The target is Late endosomal/lysosomal adaptor and MAPK and MTOR activator 5 from Naegleria.

Target sequence: MDESVKQLNQQVQSQEEEILGYCCADNNGFCINSFGNLENNAEATSGYIRGILKRANRLALSNGQSNPVVVVECDSTKYILQSQDNANVCVVRKSSQNNLSSESEQEKE

Starting nanobody, numbered sequentially along the chain: QVQLVESGGGLVQAGGSLRLSCAASGFTGPILLMHWYRQAPGKEREWVAAIVVSSDSTHYADSVKGRFTISRDNAKNTVYLQMNSLKPEDTAVYYCNVISDANPYSFSSYWGQGTQVTVSA

The two are predicted to dock like this:
């Protein structure tokens, strides 16, 4: 594989890999750990994460499905929520629209 | 095939040090987060430390701050836990956990088999 292509792929992956925040809640809605942009509101956020996933699980189960993924897409960020090993996990990343806006602005600002 | 291999555990006297390693291989997507957890006999698994791969930012549980240091080697996809000033309360099986990208809207979680750390008084 061309070394230039490997370096470019690493740059793209690094931008998409950037995690702005993380929060992990137990099934009672209490915070197990948190960092990044979710750190300052960890206990409330943990409750929201658990509540959302509990409802998503009920929707999925009542329709014969399991293991839902919930994505909350906002202007600048998106929240990816999943249940993992009996915990309720939220990873925060840049919004897909924010990435597109950043590429446009790089051109002339 | 994803593999996480922990090493570096053992028996040490209180006040001593150990360095744990977790070698990650077989990942097809980017690794996002690397964690250390531990589980003492008869207790639930508890989080110890985390490192964010993109920024190398590090985070610690209060019980280990100032004593433990998490770090990693980009070239080898290996995460380390330097454990200093060990206490009997640190006795546990230590597990490596890796969260990797699965697609733009999901992630996968993987666990190692664990390595035993025993701290004698």

All structures and effects on binding described here are computed predictions, not measurements.

## Trial 1: Positions 35 and 99

The binder takes H35->M in CDR1 and I99->Y in CDR3, and the pair is expected to help. M35 lies against the target's Y22, as histidine did. Y99 keeps isoleucine's contact with that ring, adds a hydrogen bond to it and reaches the target's V89. Elsewhere, the binder's A50 meets the target's F35, while P30 and L32 leave the target's E17. Tyrosine's longer reach may contribute, but this trial cannot separate the two substitutions. Both are carried forward.

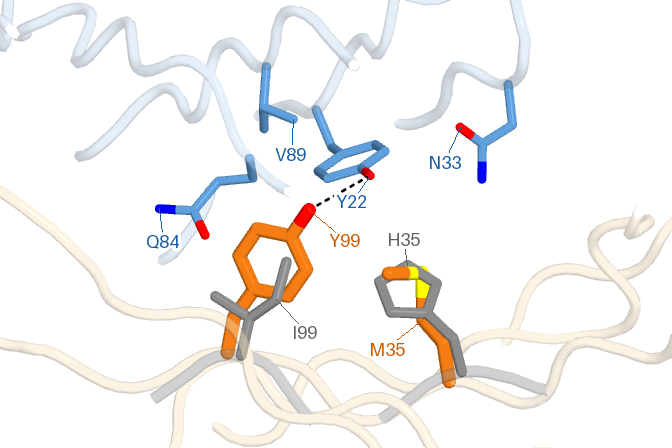
H35->M and I99->Y near target Y22 and V89, with old side chains gray, new ones orange and target residues blue. The close-ups each come from a single predicted structure, whose polar contacts are dashed; the text counts only contacts that most of the models share.

## Trial 2: Position 107

F107->D, in CDR3, comes out far behind in the prediction. Phenylalanine rests on the target's strand residues I80, Q82, V89 and V91, and its backbone hydrogen-bonds to Q82 and Q84. With aspartate, the binder cannot be placed reliably. A short, charged side chain is probably a poor cover for this largely nonpolar patch, and F107 stays.

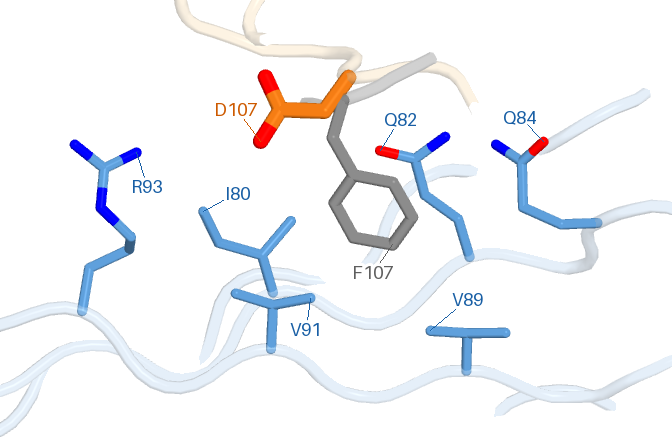
F107->D laid onto the earlier pose, beside target I80, Q82, V89 and V91.

## Trial 3: Position 104

The prediction is essentially unchanged by P104->V in CDR3. Proline's backbone hydrogen-bonds to the target's K78, whereas valine only grazes that lysine. The bond seems to matter little in this setting, and the substitution is not kept.

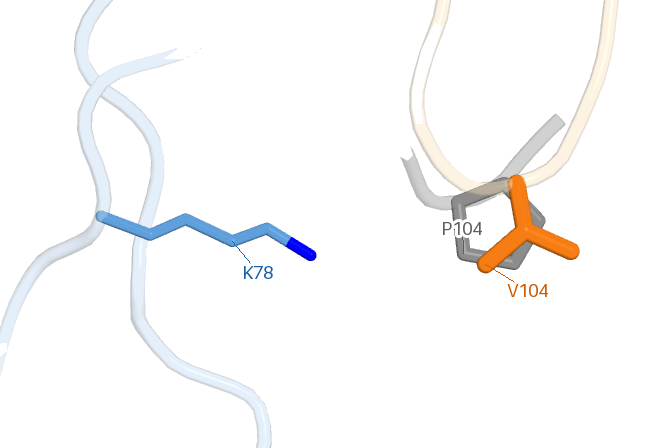
P104->V beside target K78.

## Trial 4: Position 107

F107->N is expected to hurt. Asparagine still touches the target's I80 and Q82, but gives up V89, V91 and the backbone hydrogen bonds. The binder's Y99 also stops packing against the target's Y22 and V89. A neutral amide costs less than aspartate, yet it is probably too small and polar to replace the ring.

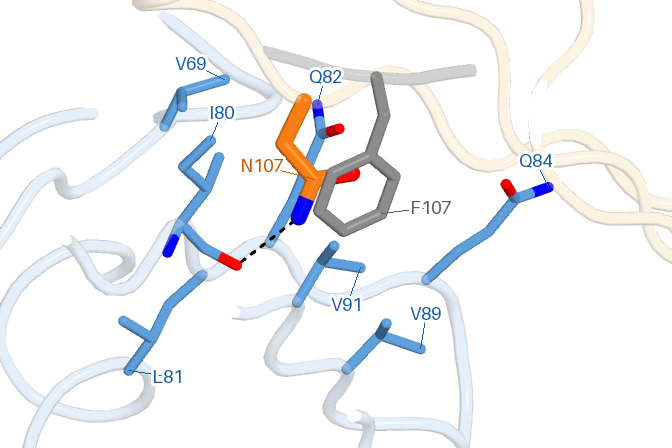
F107->N among target I80, Q82, V89 and V91.

## Trial 5: Position 108

With S108->P in CDR3, the design comes out level with the best design so far. Serine only brushes the target's Q84, and proline has no consistent partner. The binder shifts: its Y37 gains a hydrogen bond to the target's Y22, and Y99 trades packing on Y22 and V89 for the target's I19. These changes may offset one another, and S108 remains.

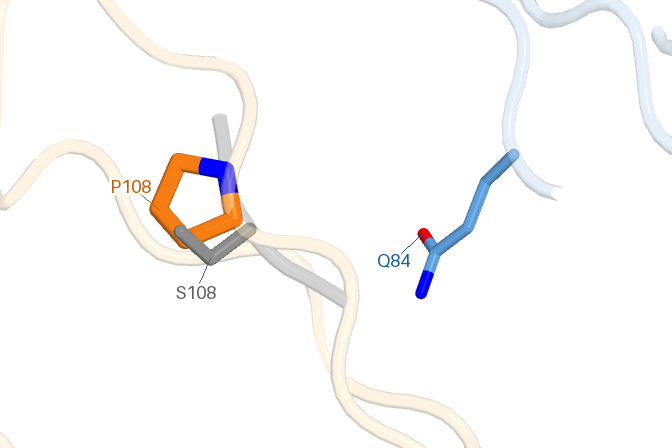
S108->P near target Q84.

## Trial 6: Position 52

V52->I, in CDR2, comes out ahead in the prediction. Valine touches only the target's F35, while isoleucine spans both F35 and the loop residue I19. The binder's M35 and W47 now also meet that phenylalanine. One extra carbon appears to complete a hydrophobic cluster, and I52 is carried forward.

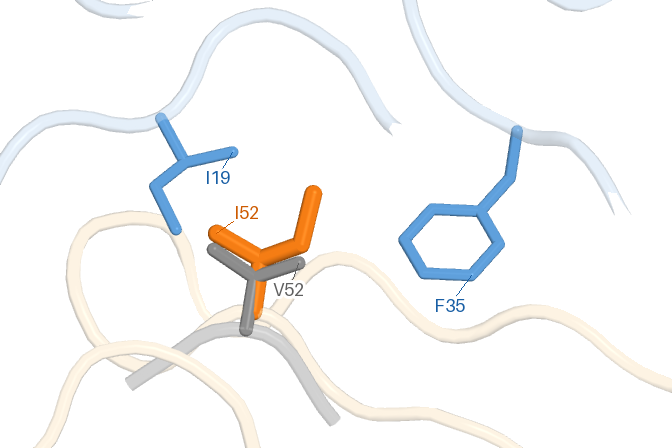
V52->I beside target I19 and F35.

## Trial 7: Position 105

Y105->N, in CDR3, makes no appreciable difference to the prediction. Tyrosine lies against the target's V71 and K78. Asparagine keeps the V71 contact and hydrogen-bonds to K78, which may compensate for the lost ring. The best design so far retains Y105.

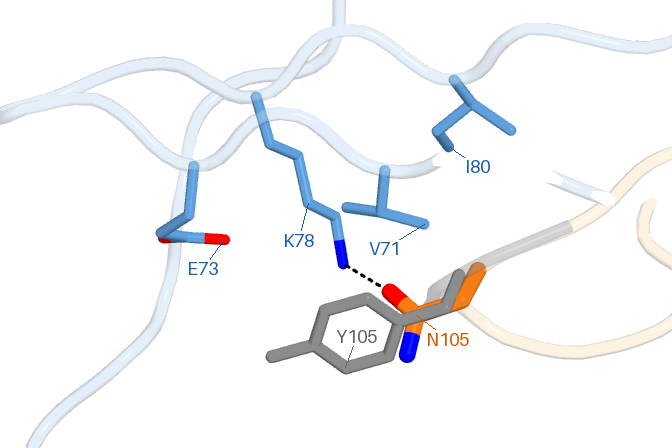
Y105->N beside target V71 and K78.

## Trial 8: Position 99

Y99->R comes out behind in the prediction. Arginine keeps the hydrogen bond to the target's Y22, adds one to Q84 and forms a salt bridge with D85. However, tyrosine's packing on Y22 and V89 disappears, and the binder's M35 loses the target's Y22 and F35. The new polar bonds, which must compete with water, apparently do not repay the lost packing. Y99 stays.

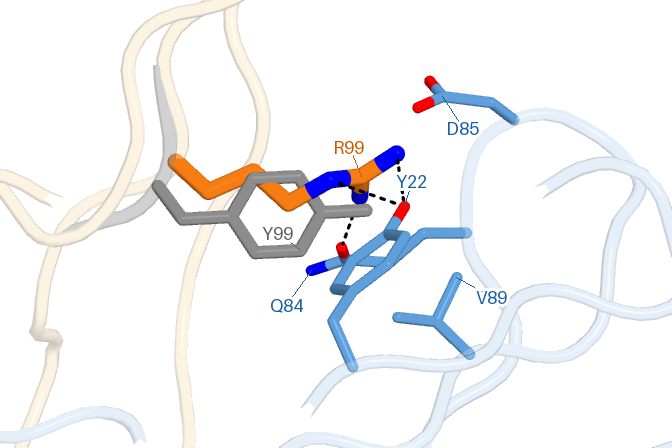
Y99->R among target Y22, Q84, D85 and V89.

## Trial 9: Positions 30 and 107

Together, P30->K in CDR1 and F107->Q are expected to hurt. K30 forms a salt bridge with E17 on a target helix, which proline hardly reached. Of phenylalanine's target partners, Q107 keeps only I80, and the binder's Y99 parts from the target's Y22. The earlier results at 107 make glutamine the likelier cause, although the lysine's own effect is unknown. Neither is kept.

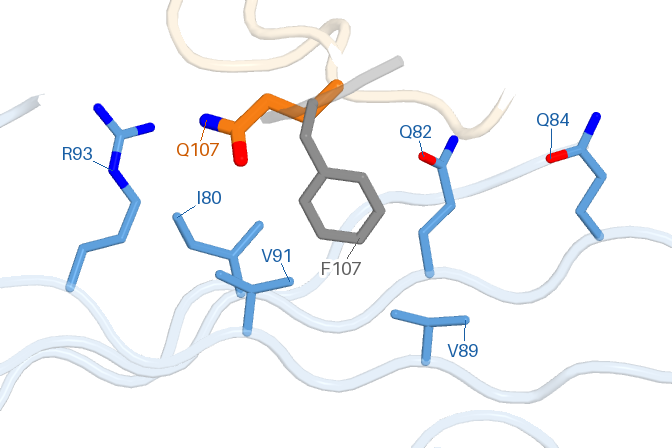
F107->Q among target I80, Q82, Q84, V89 and V91.

## Trial 10: Position 107

F107->E is expected to hurt badly. Glutamate makes only glancing contact with the target's Q82, leaving the rest of phenylalanine's patch. The binder shifts, and its Y99 and M35 lose the target's Y22 and F35, respectively. Both acids fare worse here than the designs with amides, suggesting that charge adds a penalty to the loss of the ring. F107 remains.

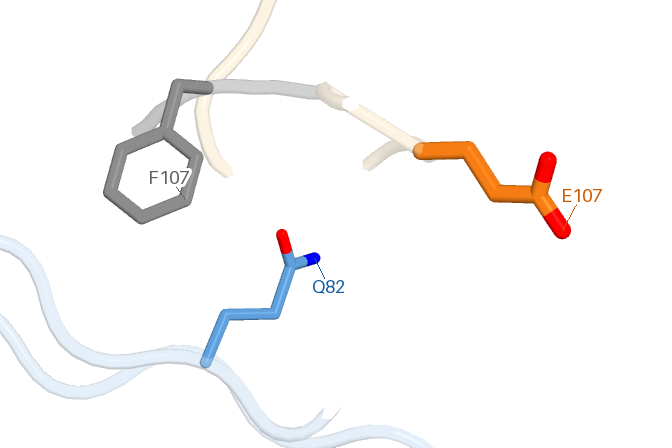
F107->E near target Q82, with the old binder laid onto the new pose.

## Trial 11: Positions 35 and 52

Combining M35->I with I52->V puts the design far behind in the prediction. I35 touches the target's Y22 but no longer its F35. V52 loses the target's I19, and the binder's W47 also leaves F35. Undoing trial 6 probably explains part of the drop, and branched isoleucine may lack methionine's reach at 35. Both substitutions are discarded.

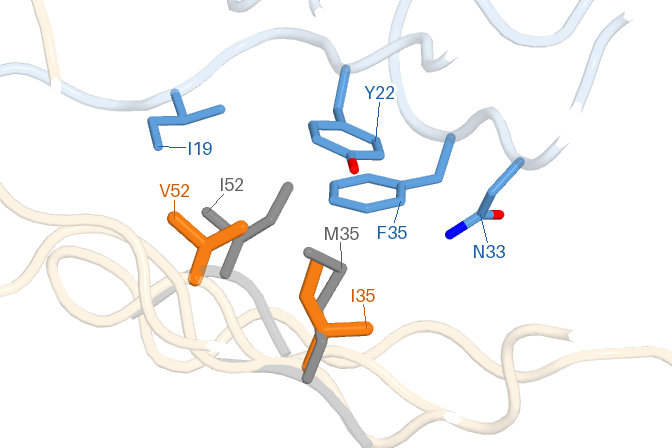
M35->I and I52->V near target I19, Y22 and F35.

## Trial 12: Positions 29 and 104

The design with G29->S in CDR1 and P104->S comes out ahead in the prediction. Neither glycine nor serine at 29 has a lasting target contact. Proline at 104, which in the best design so far rests on the target's E16, gives way to a serine whose backbone hydrogen-bonds to K78. The binder's S54 also gains a hydrogen bond to the backbone of the target's I19. The loops may settle better, but neither substitution can be credited alone. Both are carried forward.

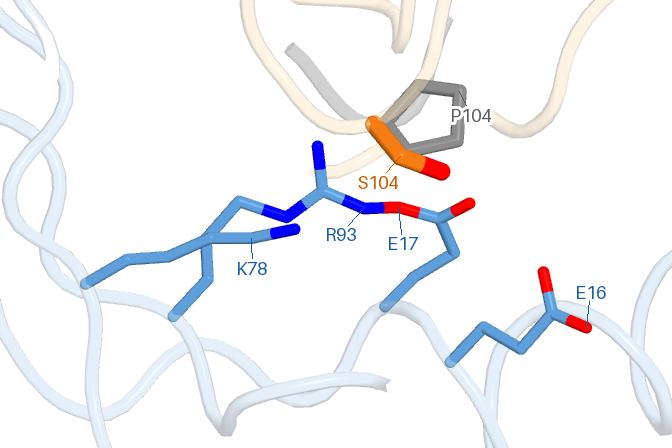
P104->S near target E16 and K78.

## Trial 13: Positions 101 and 105

D101->K and Y105->A, both in CDR3, are expected to do substantial harm. D101 forms a salt bridge with the target's R93, though it also lies near the like-charged E17. In the variant, the binder adopts a different pose, with K101 against the target's F35 and A105 making no stable contact in place of tyrosine's with V71 and K78. Repulsion from R93, the lost side chain at 105, or both could be responsible. Neither substitution is kept.

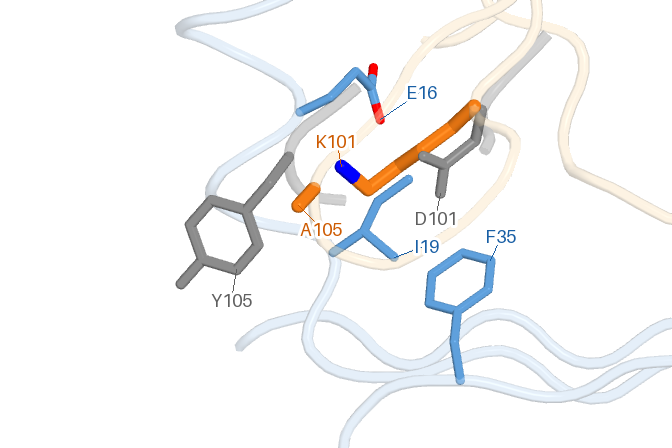
D101->K and Y105->A with target E16, I19 and F35, the old binder laid onto the new pose.

## Trial 14: Position 35

Restoring histidine with M35->H is expected to hurt. H35 touches the target's Y22 but not its F35, whereas methionine contacts both. This single substitution supports a role for M35 itself, probably because its flexible, nonpolar chain can reach both rings. M35 stays.

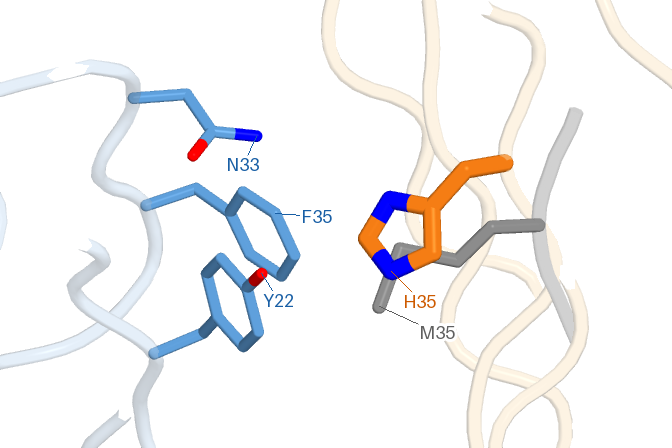
M35->H near target Y22 and F35.

## Trial 15: Positions 52 and 104

Reverting with I52->V and S104->P leaves the design behind in the prediction. V52 loses the target's I19, and P104 lacks serine's backbone hydrogen bond to the target's K78. The binder's S54 and W47 also lose their hold on the target's I19 and F35, respectively. Since valine already trailed isoleucine in trial 6, proline's share is uncertain. I52 and S104 remain.

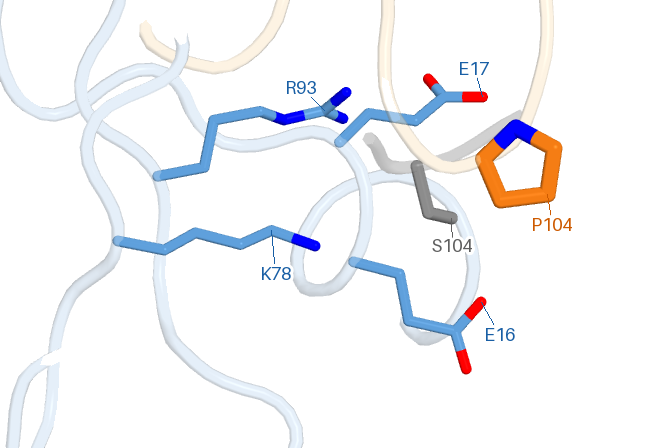
S104->P near target E16 and K78.

## Trial 16: Positions 101 and 105

D101->E with Y105->N is expected to help. E101 preserves the salt bridge with the target's R93 without aspartate's close approach to E17. N105 touches the target's V71 and hydrogen-bonds to K78, where tyrosine packed on both. Y105->N alone was neutral in an earlier design, which hints that relieving charge repulsion at 101 matters, though D101->E is never tested alone. Both are kept.

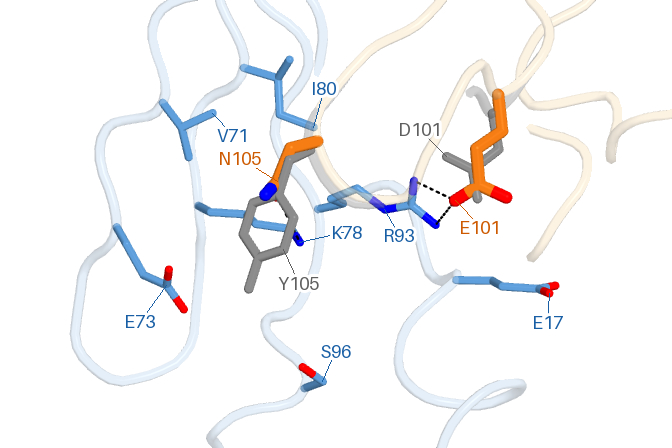
D101->E and Y105->N near target E17, V71, K78 and R93.

## What the target wants

The best design overall comes from trial 16 and carries G29->S, H35->M, V52->I, I99->Y, D101->E, P104->S and Y105->N. It comes out far ahead of the starting nanobody in the prediction, with a confidently modelled interface.

Final sequence: QVQLVESGGGLVQAGGSLRLSCAASGFTSPILLMMWYRQAPGKEREWVAAIIVSSDSTHYADSVKGRFTISRDNAKNTVYLQMNSLKPEDTAVYYCNVYSEANSNSFSSYWGQGTQVTVSA

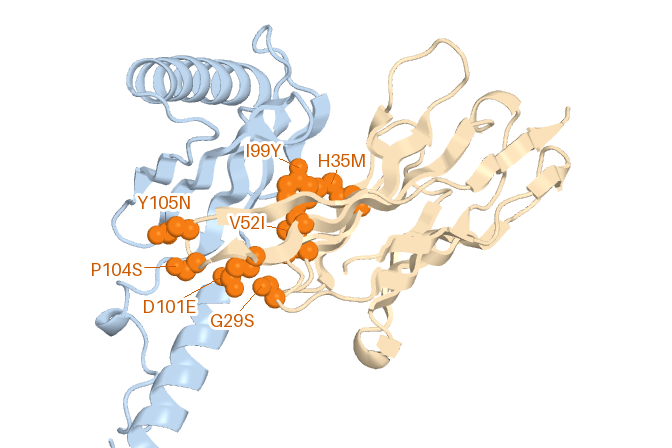
The final complex, with the target pale blue, the binder pale orange and the changed side chains as orange spheres.

The predictions favor close coverage of two hydrophobic areas. On the target's I80, V89 and V91, they prefer the binder's F107 to every polar replacement tried. Around the target's I19, Y22 and F35, they favor side chains that reach two partners: methionine at binder position 35, isoleucine at 52, and tyrosine at 99, which links Y22 to V89.

Among the polar contacts, the favored design has an acid at binder position 101 that reaches the target's R93 while clearing E17. Its S104 and N105 hydrogen-bond to the target's K78, although the evidence for these residues individually is weaker.

The predictions argue against acids or amides at 107, arginine at 99, histidine at 35, valine at 52, and lysine at 101 combined with alanine at 105. In these trials, a new salt bridge does not make up for lost hydrophobic packing.